The target was a cyclic nucleotide-binding domain-containing protein from Sinorhizobium.

Target sequence: MVALDMIAIMSDQILVYLQTKAVAKKSLEKNEHPFHRDDPVHALFLVTEGCVNLLRYQEDGSPAVLQRSGGRSILAEASVFSDHYHCDAVAATQTSILVVPVGVVRALLNNEPAFAAAWARHLSFELQSARKRAEIVSRAR

Starting binder sequence: DDDDDDDERVERLLAEILDDIDELQRDLERGKPSRELWNRVIRRLRELAPSDPDSPETQLLRAVLIIYARLQYGRAGAEEIARIFAR

The predicted pose of the binder on its target:
């Protein structure tokens, strides 16, 4: 019963709350990047309309799509305590996003236990679902 | 062969840490943190010694543990987690 419906409900709670904290609204044309891998983390993003693909380019230059994030999605939620983004984000269509400063999100995580617990539950589900457990393991190689 | 043994050990540690994370979540919901559980998580995480900071899975694990540490043990707990991932 920890199903997609549970995750959607938690994401909706986070999304609604973060919308009240957004400082900017941006329109992205197809192929625009709200952020690139290794850019300094300055914000998290809420996709309100459209679609953003998360991807990493392999050494041969080919893209590996990690995730497709449509309307009502949060981008970069795993990067909240990181210095740099760990993947590229590219608009797959004309897209609207809200910009939430990372400092605001960090303050919410520090000061609002219910928000922090919901955030952790969302990330925990993402981690358990991740098909890349081998990369954490790969340090043994 | 040695690589298979290390891979099995790391996979086991990761699975155990994920189970511990579920238990941390339940402890938070009950409002009854367990120092024994936290010490076990720290020990297992140090033994795992995550090495690929660019891995999405490493970033997710780091973020989850920082949040639970802060919720149950404050800033010092979060700093302890961060140091393990810094190598």
């Amino acid at each position: 019963m920890v199903a997609l419906d549970m995750i959607a409900i938690m994401s909706d709670q986070i999304l609604v709350y973060l919308q009240t904290k957004a400082v900017a609204k941006k329109s992205l044309e197809k192929n625009e990047h709200p952020f690139h891998r290794d850019d300094p983390v300055h914000a998290l993003f809420l996709v309100t309309e459209g679609c953003v693909n998360l991807l990493r380019y392999q050494e041969d230059g080919s893209p590996a799509v990690l995730q497709r994030s449509g309307g009502r999605s949060i981008l970069a939620e795993a990067s909240v305590f990181s210095d740099h983004y760990h993947c590229d984000a590219v608009a797959a269509t004309q897209t609207s996003i809200l910009v939430v400063p990372v400092g605001v999100v960090r303050a919410l995580l520090n000061n609002e236990p219910a928000f922090a617990a919901a955030w952790a539950r969302h990330l925990s589900f993402e981690l358990q679902s991740a098909r890349k457990r081998a990369e954490i393991v790969s340090r043994a190689r | 062969d040695d690589d298979d043994d290390d891979d099995e050990r790391v996979e086991r540690l990761l699975a155990e840490i994920l189970d511990d994370i579920d238990e941390l979540q339940r402890d938070l919901e009950r409002g009854k943190p367990s120092r024994e559980l936290w010490n076990r998580v720290i020990r297992r995480l140090r033994e795992l010694a995550p090495s690929d900071p660019d891995s999405p899975e490493t970033q997710l694990l780091r973020a989850v543990l920082i949040i639970y540490a802060r919720l149950q043990y404050g800033r010092a707990g979060a700093e302890e987690i961060a140091r393990i991932f810094a190598r």

All structures and effects described here came from structure prediction rather than measurement, and real binding may differ.

## Round 1: A49S and R62L

When the binder underwent A49S and R62L, its complex with the target was predicted to form less readily. Loop position 49 made no steady contact as alanine or serine. In helix 3, however, Arg62 had hydrogen-bonded to the backbone of the target's Phe81, which a leucine side chain cannot do. Losing that bond was the likelier cause.

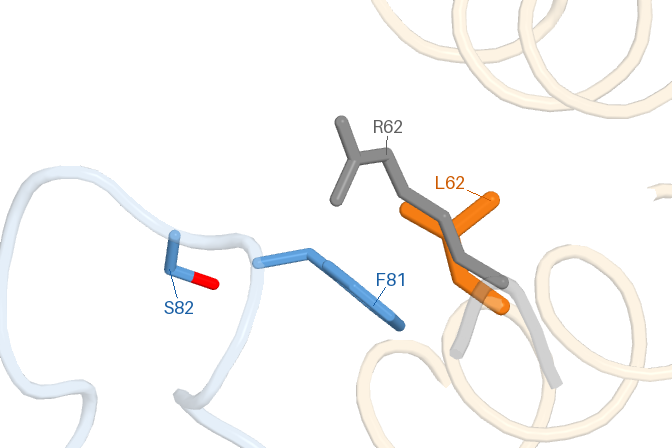
R62L beside the target's Phe81 and Ser82, with the old side chain gray, the new one orange and target residues blue. Dashes in these pictures mark polar contacts in a single prediction; the description keeps to bonds found in a majority of the models.

## Round 2: D6L and I21T

The D6L/I21T variant was expected to bind far more weakly than the best design so far, still the starting one. It could not be placed confidently on the target. In helix 1, Asp6 had made no steady contact and Ile21 had only grazed the target's Ser124, so the contacts did not explain the loss.

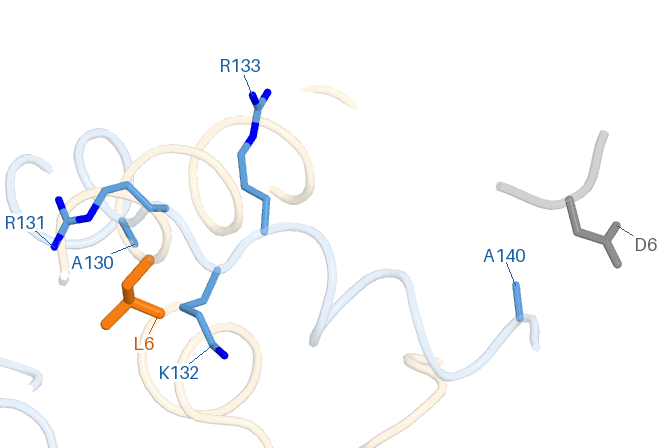
D6L overlaid on the earlier pose, with target residues Ala130 to Arg133 and Ala140.

## Round 3: E57H and I67Y

Once E57H and I67Y were introduced, predicted binding became far weaker, with no reliable docking arrangement. In helix 3, Glu57 had rested against the target's Leu127 and Ala130, while Ile67 had nestled among its Phe81, Ala116, Trp119 and Ala120. Tyrosine may have been too large and polar for that hydrophobic pocket, although the histidine could also have contributed.

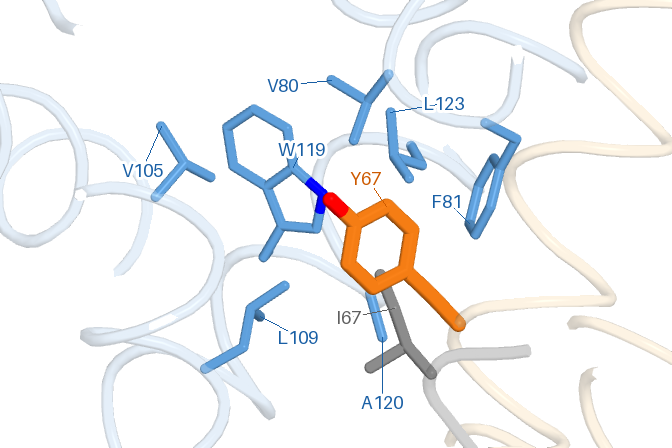
I67Y with target residues including Phe81, Trp119 and Ala120.

## Round 4: L61Q and R70M

With L61Q and R70M, the complex was computed to form much less readily, and its geometry was uncertain. Leu61 had packed against the target's Leu127, and Arg70 had both touched and hydrogen-bonded to its Asn110. Either helix 3 change was plausibly costly: glutamine put a polar group at a hydrophobic contact, and methionine lacked arginine's hydrogen-bond donors.

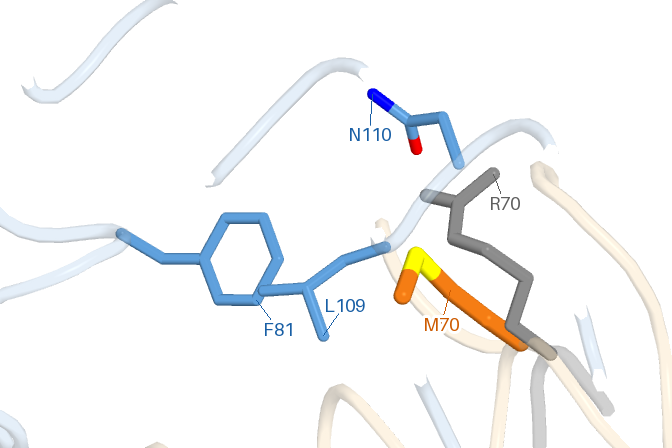
R70M with the target's Phe81, Leu109 and Asn110.

## Round 5: I21D and Q25D

The I21D/Q25D variant showed far weaker predicted binding and no dependable placement. Ile21 had brushed the target's Ser124, and Gln25 had lain against its Arg121. An acid near arginine might seem attractive, but aspartate is short and a poor helix former, and adding it at both positions may have unsettled the already acidic helix 1.

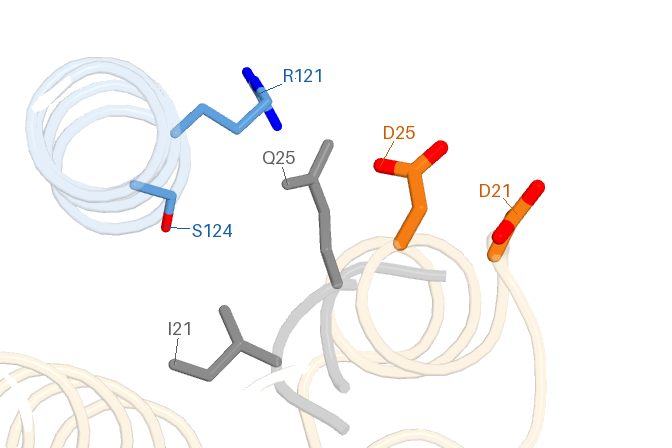
I21D and Q25D overlaid on the earlier pose, with the target's Arg121 and Ser124.

## Round 6: S55R and L60V

After S55R and L60V, the modelled binder was neither appreciably tighter nor weaker. Loop position 55 only skimmed the target's Arg56, before and after. In helix 3, the shorter Val60 kept leucine's contacts with the target's Leu123 and Leu127 but no longer reached Ala78 or Glu126, suggesting that the leucine contacts mattered more. Neither mutation was kept.

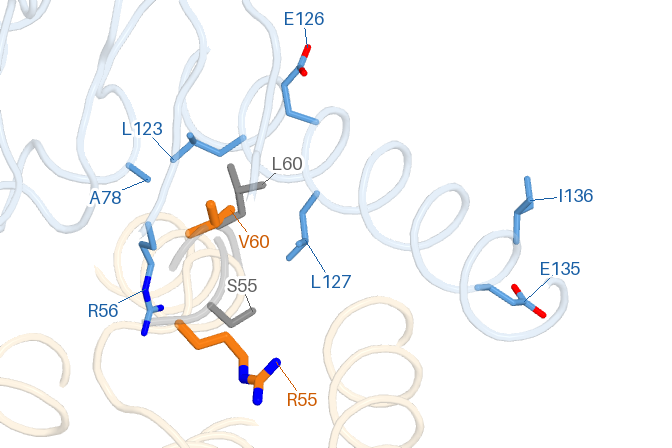
L60V and S55R with target residues including Arg56, Ala78, Leu123, Glu126 and Leu127.

## Round 7: D52G and E57R

When the binder underwent D52G and E57R, the complex was expected to form far less readily. Loop position 52 had no steady contact in either form. Arg57 lost glutamate's packing against the target's Leu127 and Ala130, making only glancing contact with Leu127 and Ala134. Its positive charge may have been unwelcome near the target's Arg131, though glycine could also have loosened the loop.

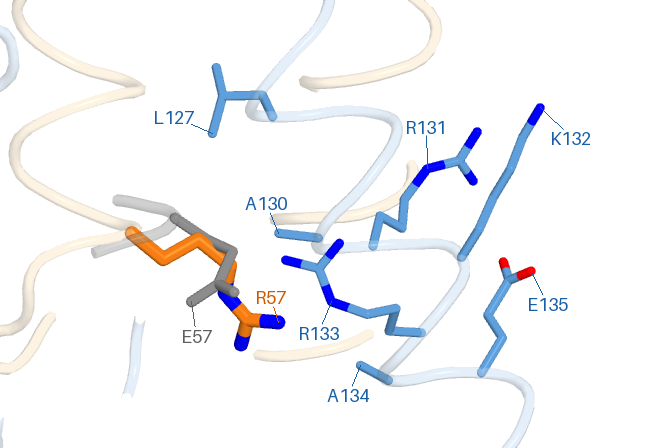
E57R with the target's Leu127 and Ala130 to Glu135.

## Round 8: D7R and L18I

The D7R/L18I variant had predicted binding on par with the best design so far. In helix 1, position 7 formed no steady contact with either charge. Ile18 preserved leucine's hydrophobic packing on the target's Leu127 and also touched Gln128, without evident benefit. The starting design was retained.

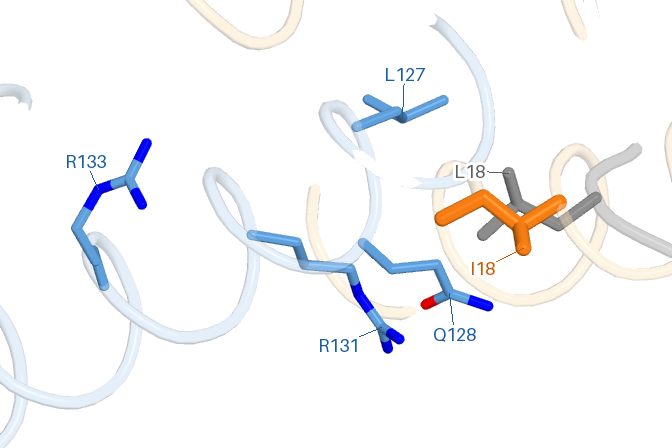
L18I with the target's Leu127, Gln128, Arg131 and Arg133.

## Round 9: D54F and R62F

Once D54F and R62F were introduced, the binder became far weaker in the prediction. Loop residue Asp54 had formed a salt bridge with the target's Arg37, whereas Phe54 leaned on its His86. Phe62, like Leu62 earlier, lost the hydrogen bond to the target's Phe81 backbone. The new aromatic contact apparently could not compensate for these polar interactions.

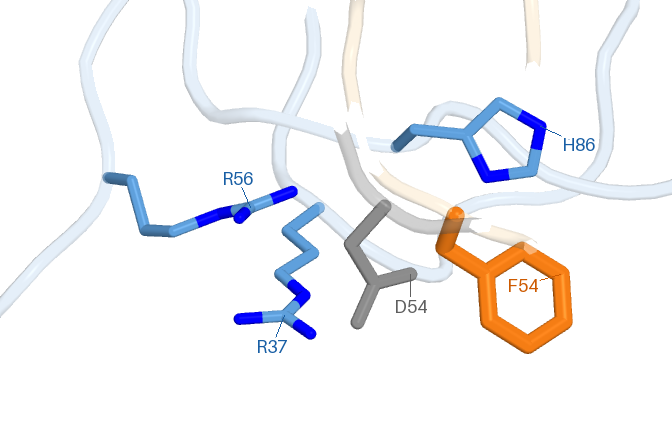
D54F with the target's Arg37, Arg56 and His86.

## Round 10: D54L and L61F

With D54L and L61F, the complex was predicted to form far less readily, and no convincing arrangement emerged. The salt bridge from position 54 to the target's Arg37 was again impossible, and a bulky ring at position 61 may have crowded its Leu127. The shared result with round 9 suggested that Asp54 mattered, although neither round changed it alone.

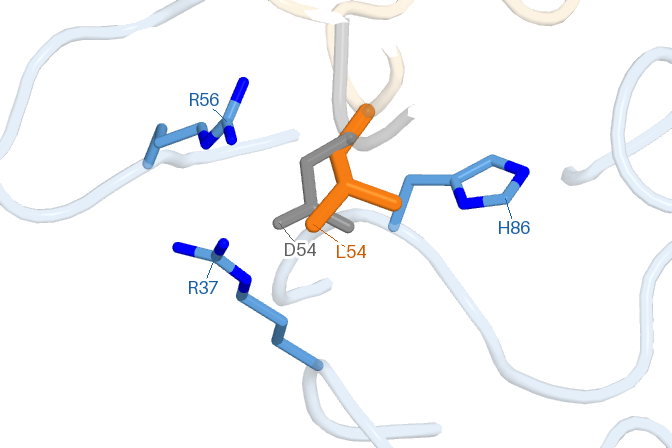
D54L with the target's Arg37, Arg56 and His86.

## Round 11: E57V

The E57V variant was expected to bind more strongly than the best design so far. Glu57 had packed on the target's Leu127 and Ala130, whereas Val57 packed on Ala130 and Arg131. Glutamate had formed no salt bridge here, so a compact nonpolar side chain probably suited the surface better. That reading also fitted the poor predictions for variants carrying the larger, polar histidine or arginine. E57V was carried forward.

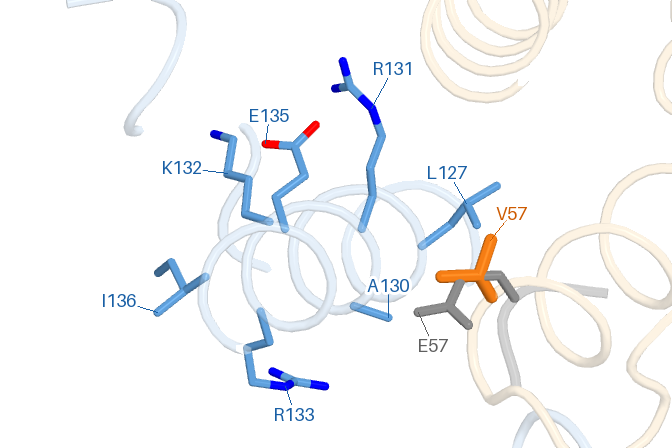
E57V with target residues including Leu127, Ala130 and Arg131.

## Round 12: L18I and P56H

Once L18I and P56H were added to the E57V design, the binder was predicted to become tighter. Ile18 touched the target's Leu127, Gln128 and Arg131, just as Leu18 did in that design. Early in helix 3, the binder's Pro56 had contacted only the target's Leu66. His56 kept that contact, packed against the target's His86, and hydrogen-bonded to its Gln67 and His86. Meanwhile, the binder's Val57 lost contact with Arg131, and its Leu60 with Leu123.

An imidazole ring offers both a packing surface and hydrogen-bonding atoms, so histidine was the likelier source of the gain, though it was not tested alone. Both mutations were kept.

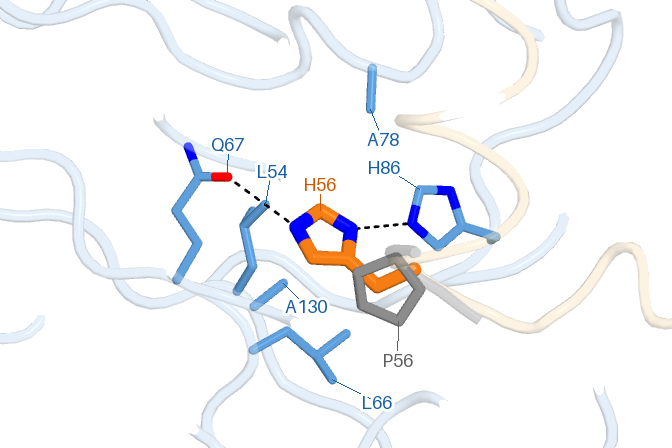
P56H with target residues including Leu66, Gln67 and His86.

## Round 13: P50A

When this new design underwent P50A, the modelled complex formed less readily. Neither residue at this loop position made steady target contact. Elsewhere, the binder's Asp52 gained a salt bridge to the target's Arg56 and Val57 touched its Leu127, but Gln25 and Glu29 both lost hold of the target's Arg121. Proline's rigidity may have helped to position the binder's helices.

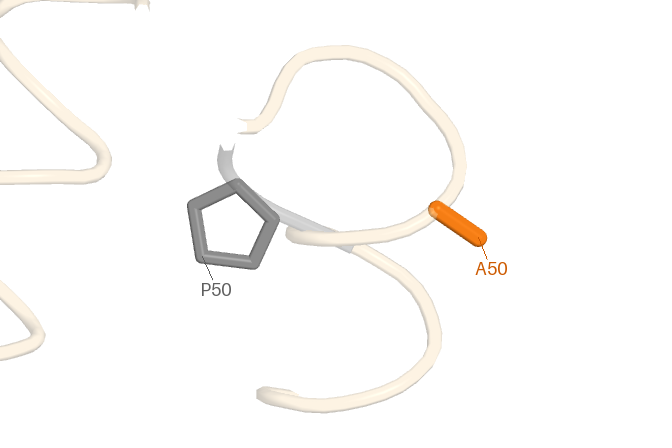
P50A with the old binder overlaid on the new pose and no target residue near enough to draw.

## Round 14: P50A and L61I

The P50A/L61I variant showed weaker predicted binding than the best design so far. Ala50 again made no steady contact, and Ile61 still packed on the target's Leu127, but the binder's Leu14 lost contact with its Arg131. Since P50A had been unfavorable alone, isoleucine's role could not be judged from this round.

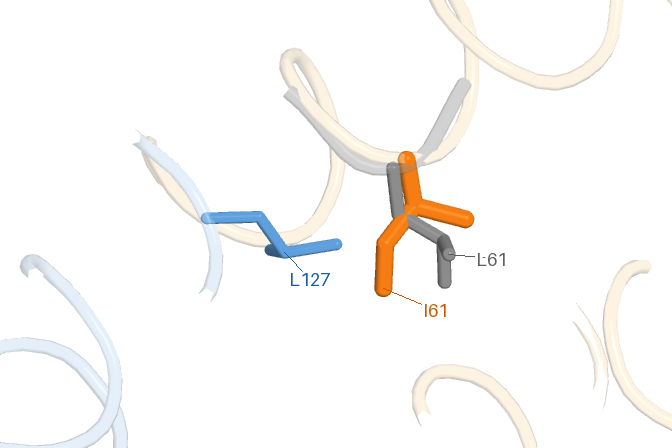
L61I, from the double mutant, beside the target's Leu127.

## Round 15: L61I

Once L61I was introduced alone, the binder was again computed to be weaker. Contact with the target's Leu127 persisted, but helix 1 changed its grip. Leu14 left the target's Arg131, while Asp19 formed a salt bridge to that arginine and Asp22 hydrogen-bonded to the target's Gln128. Isoleucine branches closer to the backbone than leucine, and this difference in shape may have disturbed the packing between helices.

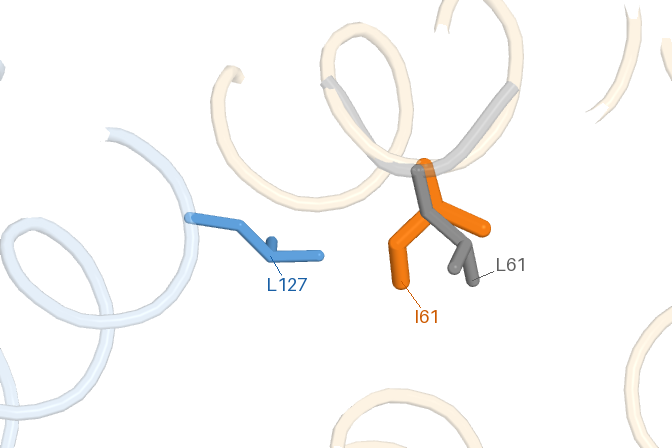
L61I as a single mutation beside the target's Leu127.

## Round 16: L61I and Y68F

With L61I and Y68F, the complex was expected to form less readily than with the best design so far. Phe68 packed on the target's Ala120 as tyrosine had, and Ile61 stayed on its Leu127. The binder's Ile21 gained contact with Leu127 and its Gln25 hydrogen-bonded to the target's Ser124, but Leu14 again lost the target's Arg131. L61I could have accounted for the decline, leaving the value of the tyrosine hydroxyl unresolved.

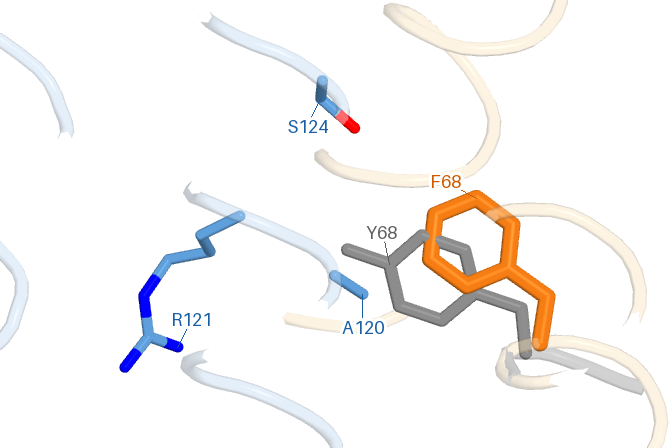
Y68F with the target's Ala120, Arg121 and Ser124.

## The final design

The best design overall came from round 12. It carried L18I, P56H and E57V, and was predicted to bind better than the starting design, with a confidently modelled interface.

Final binder sequence: DDDDDDDERVERLLAEIIDDIDELQRDLERGKPSRELWNRVIRRLRELAPSDPDSHVTQLLRAVLIIYARLQYGRAGAEEIARIFAR

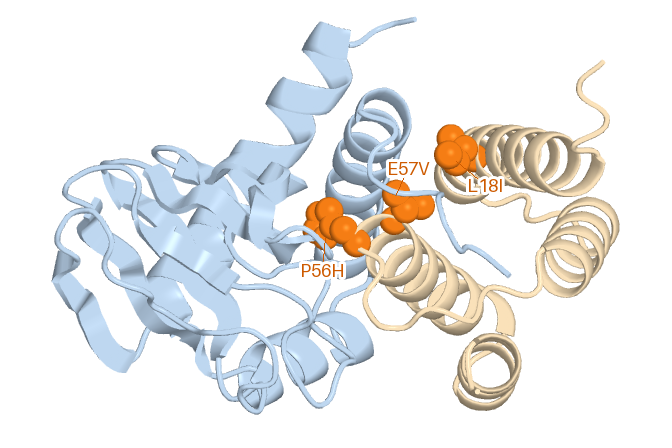
The final complex, with the target pale blue, the binder pale orange and the mutated side chains as orange spheres.

## What the target wanted from a binder

The predictions favored a hydrophobic face on binder helix 3. Leu60, Leu61 and Val64 covered the target's Leu123 and Leu127 region, while Ile66, Ile67, Tyr68 and Leu71 covered the patch around its Phe81, Ala116, Trp119 and Ala120. Leucine was preferred at position 61, whereas valine at 60 and isoleucine at 18 appeared tolerable. Position 57 did best with a small nonpolar side chain, and position 56 appeared to benefit from a ring able to pack and hydrogen-bond.

The favored designs also kept polar anchors from binder to target: Glu29 to Arg121, Asp54 to Arg37, Gln59 to Ser82, Arg62 to the Phe81 backbone, and Arg70 to Asn110. The predictions argued most directly against P50A and L61I, each tested alone. Paired mutations gave more tentative warnings against hydrophobic replacements at 54, 62 or 70, large polar residues at 57 or 67, and polar substitutions at 21.